# Substitutions in a minibinder against a cyanobacterial DUF4926 protein

The starting design was a helical minibinder of 81 residues, set against the strands and neighbouring loops of a DUF4926 domain-containing protein from Cyanobacteriota. All structures and changes in binding described here are computational predictions, not experimental observations.

Target sequence: MSQPELFDIIELLVDLPNYHLRAGSQGAIVECFAEGEYEVEFANEEGETLELCTLSSEAFLVVWKASTKSWLSVSERLGAVLSRLSEERQQEVLEFARSVYSPEKSG

Starting binder sequence: NSPNEHYMQMFRITVKIFIRRSREMLAAGNATKLELERALKLMRKIKQELEKNPSDDEEDKEILADLKEVVALLEEAVARA

The predicted pose of the binder on its target:
């Protein structure tokens, strides 16, 4: 899986209550540090900075790569999240996936 | 649907934020040479990405012009630091 890079768009996987940001909030990587930490700018649609946060890669999911100017598919994003989960949590995700799986009831 | 258009708009916003941050750093006048060099490297990389795939969009042309100016200012600042 590709590492987060400068200019990538990310989406939070966790709430950051000290910054009034919720999981799902999107921001852009503006600096990469040597220890797998990243500075992320969260802005409104007007381009005004709402928060500037230093985050570990565990706190977010890359959703768009600046190097290719392309978004990651749902499958790719799901795989990235799953790779970070314990086996117990992976099992919970698998159970949920089964519950929404619909091969057409006629089968 | 065009989720890539949404992310392209976020990329534009991100570039504008980078440009603003670099201008603020220059205006504050307290950046180390290392900080200026990091900003310059970032601004050059964005400039390369935009020039690789030129756009006819007027907003993108304005962003590139602003970026070119900031790169020049950062180059001068690094040379003096």
């Amino acid at each position: 899986m590709s590492q987060p890079e400068l200019f990538d768009i990310i989406e939070l996987l966790v709430d950051l209550p000290n910054y009034h940001l919720r999981a799902g909030s999107q921001g852009a990587i503006v600096e990469c540090f040597a220890e797998g930490e990243y500075e992320v700018e969260f802005a409104n649609e007007e381009g005004e900075t709402l928060e500037l946060c230093t985050l570990s890669s565990e706190a977010f999911l890359v959703v768009w790569k600046a190097s290719t100017k392309s978004w990651l598919s749902v499958s790719e994003r799901l795989g990235a999240v799953l790779s970070r989960l314990s086996e117990e949590r992976q099992q919970e995700v698998l159970e949920f996936a089964r519950s929404v799986y619909s091969p057409e009831k006629s089968g | 649907n065009s989720p890539n258009e949404h992310y392209m708009q976020m990329f534009r916003i991100t570039v504008k934020i980078f440009i603003r941050r670099s201008r603020e750093m220059l205006a504050a006048g307290n950046a180390t040479k290392l900080e200026l060099e990091r900003a310059l490297k970032l601004m050059r990389k964005i400039k390369q990405e935009l020039e690789k795939n030129p756009s006819d969009d007027e907003e993108d042309k304005e962003i590139l012009a602003d970026l070119k100016e900031v790169v020049a200012l950062l180059e001068e600042a690094v040379a003096r630091a």

Helix 1 supplied most of the interface. Near its beginning, binder Pro3, Asn4, Tyr7 and Met8 gathered around target Trp64 and Trp71. Binder Met10, Phe11, Thr14 and Phe18 continued across a largely hydrophobic surface that included target Ile9, Phe7, Ala28 and Val30, and binder Arg21 formed a salt bridge with target Glu41.

Helix 2 lay alongside, with Leu42 and Ile46 against target Phe7. Salt bridges flanked this patch, from binder Arg38 to target Glu31 and from binder Glu49 to target Lys69. Each variant was compared with the reference, meaning the best design up to that point, initially the starting design.

## 1. Arg21 to Leu

Changing Arg21 to Leu in helix 1 was predicted to weaken binding. The arginine had paired with target Glu41, whose charge leucine cannot complement. Losing that salt bridge is a plausible cause, although the variant could not be placed reliably on the target, so its contacts are unknown. The starting design remained the reference.

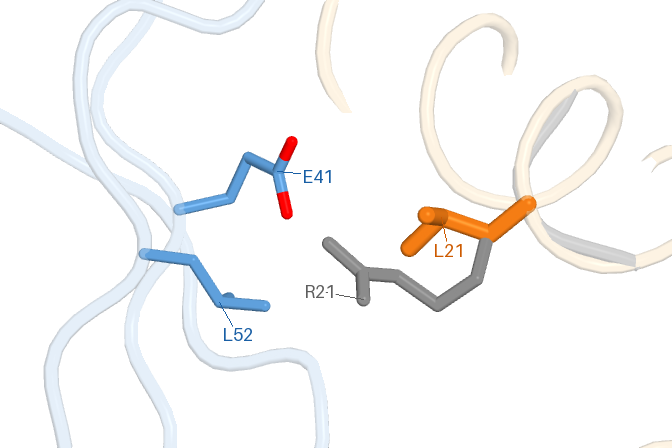
Arg21 to Leu, overlaid on the earlier design's pose, with the old side chain in gray, the new one in orange and target Glu41 and Leu52 in blue. Each close-up shows one of several predicted models, with close polar atoms joined by dashes; a bond that most other predictions lack is treated as absent in the text.

## 2. Asn4 to Ile

The predicted effect of Asn4 to Ile, near the start of helix 1, was negative. Asparagine had hydrogen-bonded to target Trp64 and the backbone of target Lys69 while resting against target Trp71. No trustworthy pose emerged for the variant, but an isoleucine side chain cannot make those hydrogen bonds, which suggests that the amide mattered. Asn4 was retained.

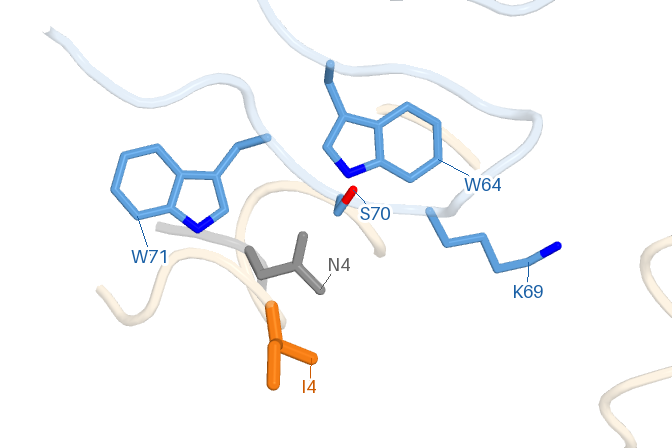
Asn4 to Ile, superimposed on the earlier pose beside target Trp64, Lys69, Ser70 and Trp71.

## 3. Met10 to Gln

With Met10 to Gln in helix 1, predicted binding was reduced. Methionine had lain against target Ile9 and Gln26. Glutamine has a similar reach, but its polar tip is costly to remove from water and probably suited the surface around target Ile9 less well. The variant's placement was too uncertain to check this, and the substitution was dropped.

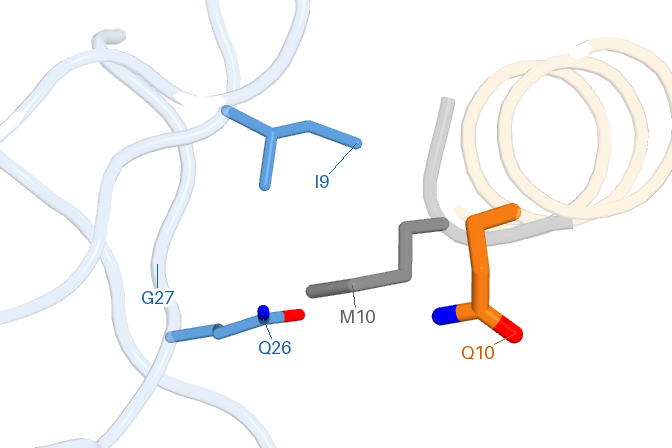
Met10 to Gln, with target Ile9, Gln26 and Gly27.

## 4. Glu49 to Ile

Glu49 to Ile, in helix 2, was predicted to boost binding greatly. The glutamate's salt bridge with target Lys69 gave way to packing between the isoleucine and target Ala66. Contacts also changed along helix 1: binder Val15 met target Phe7, binder Phe18 replaced Ile17 against target Glu41, and binder Arg21 gained a hydrogen bond to target Thr49.

A surface salt bridge often yields little net energy, because both charges are already well solvated when apart. Covering a nonpolar patch was probably worth more here, and the adjustments in helix 1 may have added to it. This variant became the reference.

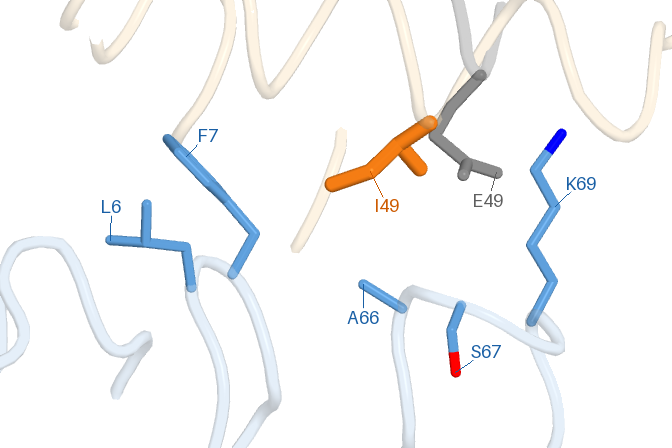
Glu49 to Ile, among target Leu6, Phe7, Ala66, Ser67 and Lys69.

## 5. Phe18 to His

The variant carrying Phe18 to His in helix 1 was predicted to bind better. Phenylalanine had touched both target Val30 and Glu41, whereas histidine kept the valine contact and hydrogen-bonded to the glutamate. A polar ring seems well matched to this boundary between nonpolar and charged surface.

Elsewhere, binder Ile17 returned to target Glu41, and binder Asn1 reached target Trp71, while a hydrogen bond from binder Asn4 to that tryptophan's backbone was lost. His18 was carried forward with Ile49.

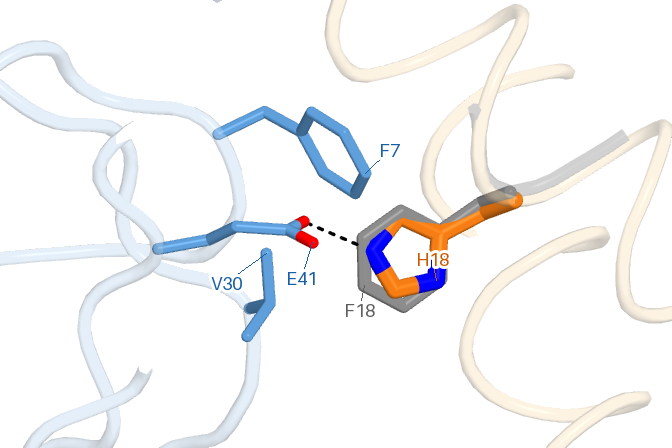
Phe18 to His, beside target Phe7, Val30 and Glu41.

## 6. Asn53 to Leu

Predicted binding was essentially unchanged by Asn53 to Leu, in the loop after helix 2. Leucine traded a hydrogen bond to the backbone of target Ser67 for packing against target Ser67, Thr68 and Lys69, and the bond from its own backbone to that lysine persisted. Binder Asn1 also left target Trp71. The gains and losses may have cancelled, and the reference kept Asn53.

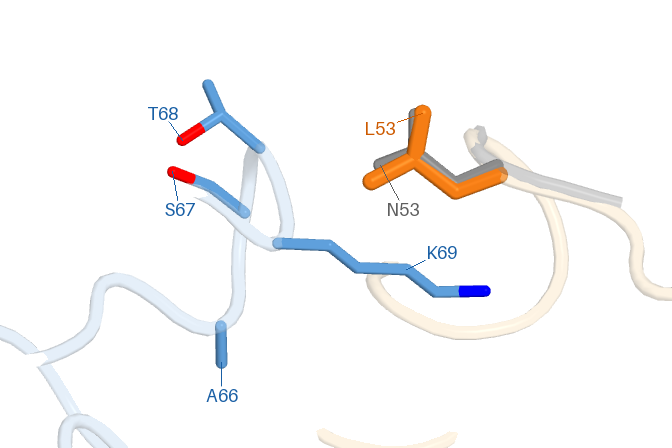
Asn53 to Leu, with target Ala66, Ser67, Thr68 and Lys69.

## 7. Tyr7 to Phe

Tyr7 to Phe, in helix 1, had a neutral predicted effect. Either ring nestled among target Ile9, Val63, Trp64 and Trp71. Since the two differ only by a hydroxyl, the aromatic ring appears to do the work in this hydrophobic site. The tyrosine stayed.

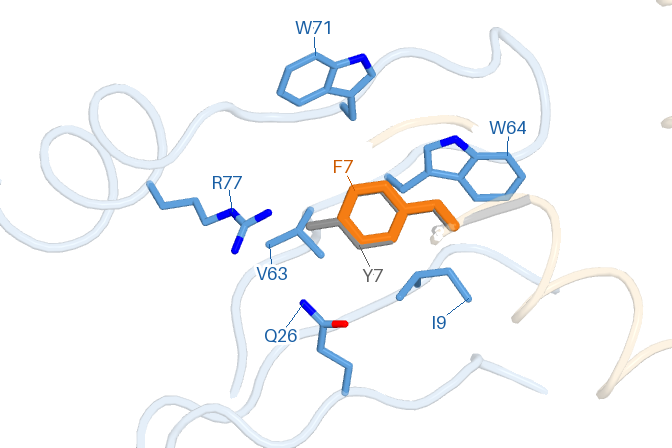
Binder Tyr7 to Phe, with target residues including Ile9, Val63, Trp64 and Trp71.

## 8. Met10 to Tyr

Changing Met10 to Tyr in helix 1 was predicted to diminish binding. Where methionine had contacted target Ile9 and Gln26, tyrosine lay against target Ile9 and Gly27 and hydrogen-bonded to the target backbone at Gln26 and Ala43. Binder Asn4 gained a bond to the backbone of target Trp71, and binder His18 added packing with target Phe7 and Glu41. However, binder Asn1, Phe11 and Ile17 lost touch with target Trp71, Ala66 and Glu41, respectively.

New hydrogen bonds thus did not guarantee better predicted binding. Taken with the glutamine variant, this suggests a site suited to a flexible, nonpolar side chain. Met10 was kept.

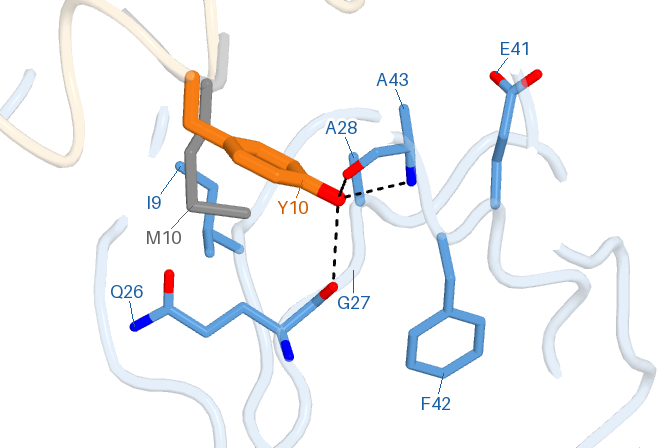
Met10 to Tyr, with target residues including Ile9, Gln26, Gly27 and Ala43.

## 9. Ile46 to Gly

Predicted binding was improved by Ile46 to Gly in helix 2. Isoleucine had rested on target Phe7, which glycine only grazed, but its neighbours made new contacts: binder Lys41 with target Leu6, binder Leu42 with target Val30, and binder Lys45 with target Phe7. Binder Phe11 lost its contact with target Ala66, and the backbone of binder Asn53 lost its bond to target Lys69.

Glycine usually destabilizes a helix, so the likely benefit was room, with the loss of a bulky side chain letting helix 2 settle more closely against the target. Gly46 joined His18 and Ile49 in the reference.

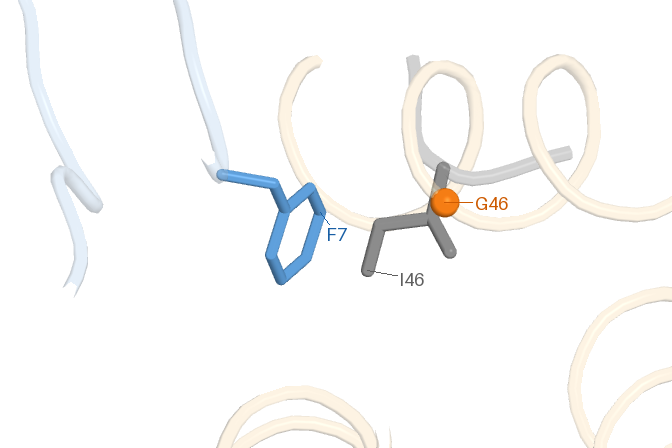
Ile46 to Gly, next to target Phe7.

## 10. Leu42 to Met

The variant with Leu42 to Met in helix 2 was predicted to bind about as well as the reference. Leucine had touched target Leu6, Phe7 and Val30, and methionine preserved all but the Leu6 contact. Either hydrophobic side chain apparently covered enough of the patch, and binder Leu42 stayed.

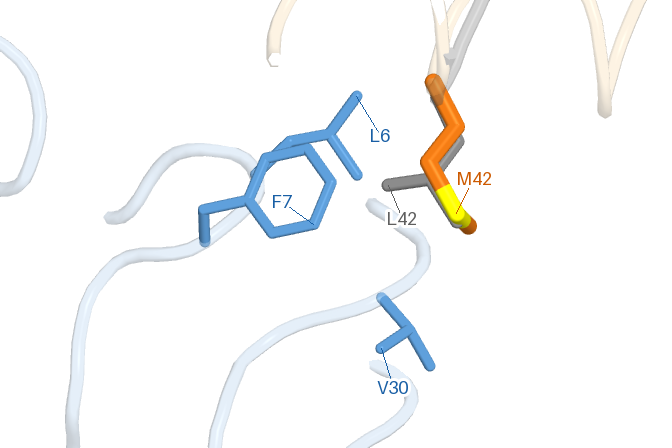
Leu42 to Met, with target Leu6, Phe7 and Val30.

## 11. Asn1 to Leu

Asn1 to Leu, at the binder's amino terminus, made no appreciable difference to predicted binding. Neither residue held a consistent contact in this comparison, so the earlier encounter with target Trp71 was probably marginal, as is common at a chain end. The substitution was not adopted.

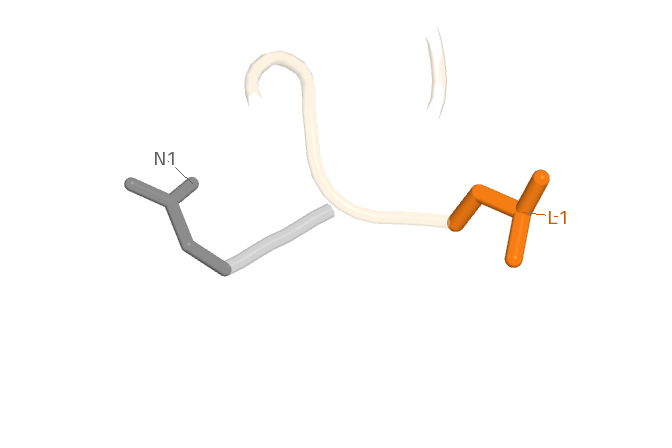
Asn1 to Leu, with the old binder overlaid on the new pose and no target residue near enough to draw.

## 12. His6 to Glu

The predicted effect of His6 to Glu in helix 1 was neutral. Histidine had hydrogen-bonded to target Gln26, while glutamate found no lasting partner on the target. That bond seems to have contributed little, perhaps because water could replace it. The reference kept His6.

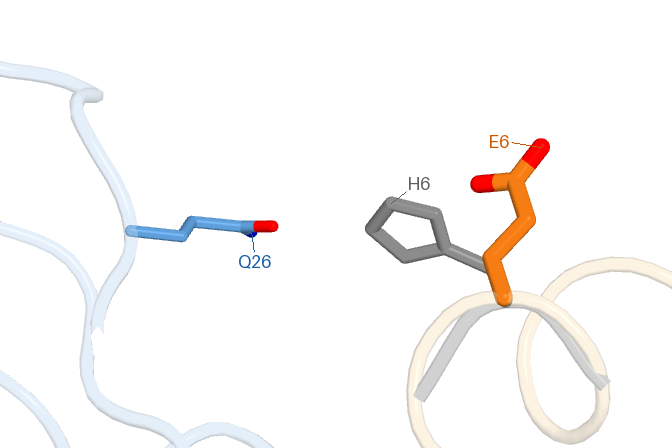
His6 to Glu, near target Gln26.

## 13. Lys41 to Phe

Changing binder Lys41 to Phe in helix 2 left predicted binding about the same. Both side chains leaned on target Leu6. The lysine's methylene groups presumably offered as much nonpolar surface as this contact could use, and the phenylalanine was not carried forward.

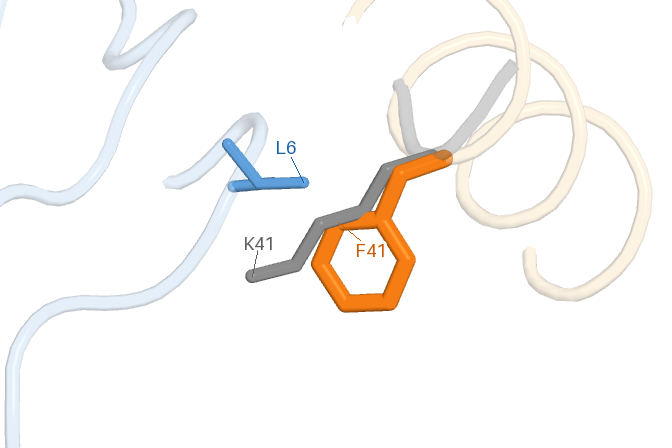
Binder Lys41 to Phe, beside target Leu6.

## 14. Gly46 to Ala

Gly46 to Ala, in helix 2, was predicted neither to strengthen nor to weaken binding. The added methyl group turned a glancing approach to target Phe7 into a packing contact. With alanine matching glycine and isoleucine ranking below it, small size is a likelier explanation at this position than anything unique to glycine. Gly46 remained in the reference.

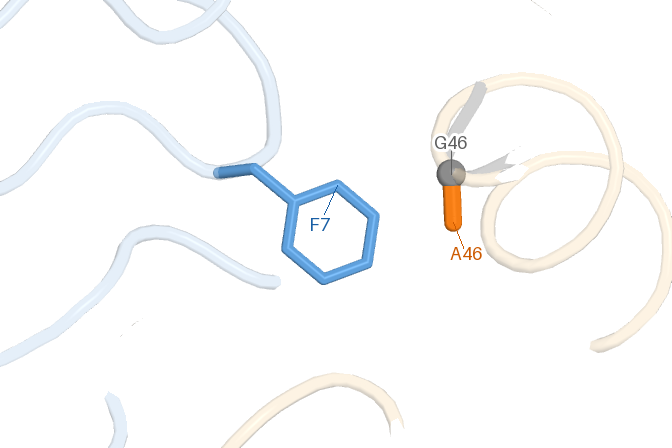
Gly46 to Ala, next to target Phe7.

## 15. Lys52 to Tyr

With Lys52 to Tyr, at the end of helix 2, predicted binding was effectively unchanged. Lysine had only brushed target Ser67. In the variant, the backbones of binder Tyr52 and Ile49 both hydrogen-bonded to target Lys69. These bonds did not involve the new ring and may have been too exposed to add much. Lys52 was retained.

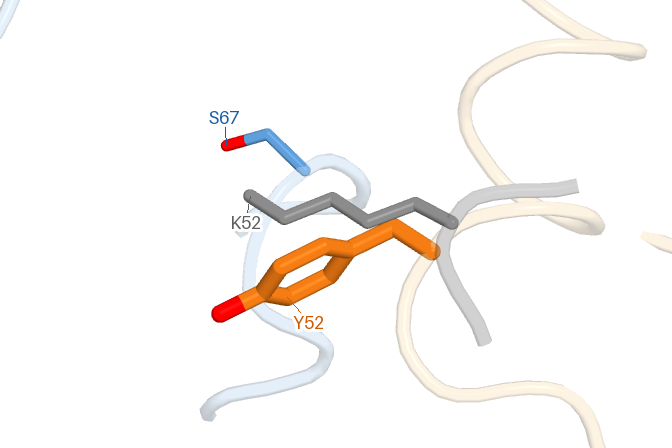
Lys52 to Tyr, near target Ser67.

## 16. Ala72 to Pro

Ala72 to Pro, in helix 3, had no clear effect on predicted binding. The position lay away from the interface, and neither residue engaged the target in a sustained way. Proline tends to disrupt helices, so this result should not be read as evidence that folding stability would be unaffected. The alanine stayed.

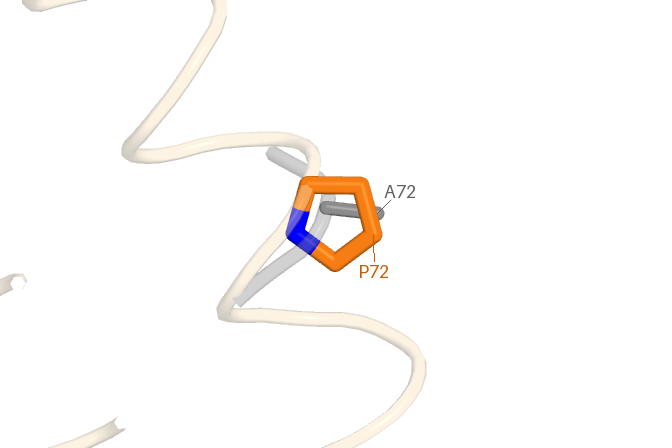
Ala72 to Pro, with no target residue close enough to show.

## 17. Lys45 to Glu

Reversing a charge on helix 2, with binder Lys45 to Glu, left predicted binding much as it was. Both residues lay against target Leu6 and Phe7, and binder Thr14 picked up a contact with target Glu41. The indifference to charge suggests that this position worked through the aliphatic stem of its side chain. The reference kept the lysine.

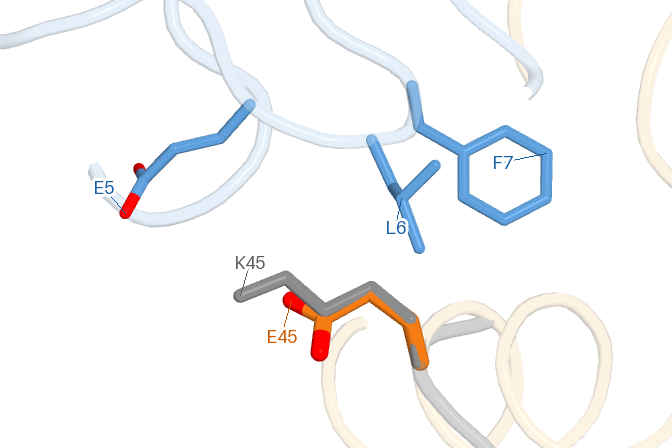
Binder Lys45 to Glu, with target Glu5, Leu6 and Phe7.

## 18. Ile49 to Phe

The variant with Ile49 to Phe in helix 2 was predicted to bind on a par with the reference. Isoleucine now contacted target Phe7 and Ala66, whereas phenylalanine kept Ala66 and reached target Trp64 and Lys69 instead of Phe7. Binder Met8 lost target Lys69 and binder Phe11 lost target Trp64, while binder Thr14 gained target Glu41. The larger ring seems mainly to have taken over surface that helix 1 had already covered, and Ile49 was kept.

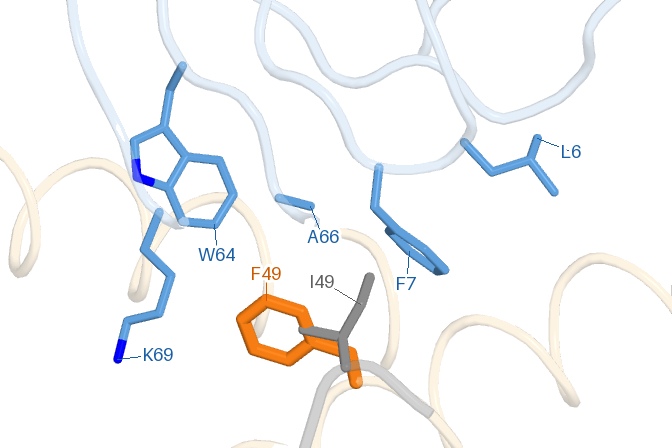
Ile49 to Phe, among target Leu6, Phe7, Trp64, Ala66 and Lys69.

## The final design

The best design overall was variant 9, which combined Glu49 to Ile, Phe18 to His and Ile46 to Gly. It was predicted to bind far better than the starting design, and its interface was modelled with confidence.

Final binder sequence: NSPNEHYMQMFRITVKIHIRRSREMLAAGNATKLELERALKLMRKGKQILEKNPSDDEEDKEILADLKEVVALLEEAVARA

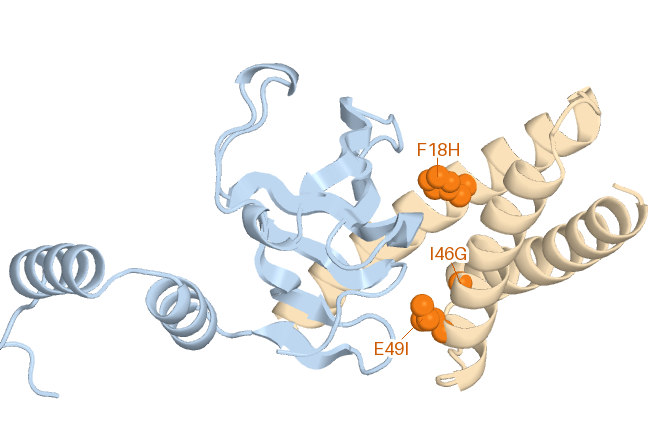
The whole final complex, with the target in pale blue, the binder in pale orange and the side chains that differ from the start as orange spheres.

## What this target wants from a binder

The predictions favor a nonpolar face on helix 1, with an aromatic ring at binder position 7, either Tyr or Phe, among target Ile9, Val63, Trp64 and Trp71. At binder position 10 they favor methionine over glutamine or tyrosine. Binder Met8, Phe11, Thr14 and Val15 completed this face, though they were never varied.

Around that face, the predictions favor polar side chains with specific partners: binder Asn4 for target Trp64, and binder His18 and Arg21 for target Glu41. The hydrophobic alternatives at these positions all had weaker predicted binding and are best avoided. Binder Arg38 bridged to target Glu31 and Glu39, but its contribution went untested.

On helix 2, the predictions favor close nonpolar packing over target Leu6, Phe7, Val30 and Ala66. That means Ile or Phe rather than glutamate at binder position 49, and Gly or Ala rather than the bulkier isoleucine at 46, with Leu or Met serving equally at 42. The substitutions at binder positions 1, 6, 41, 45, 52, 53 and 72 scarcely moved predicted binding. Throughout, matching a side chain's size and polarity to its site appeared to matter more than simply adding contacts.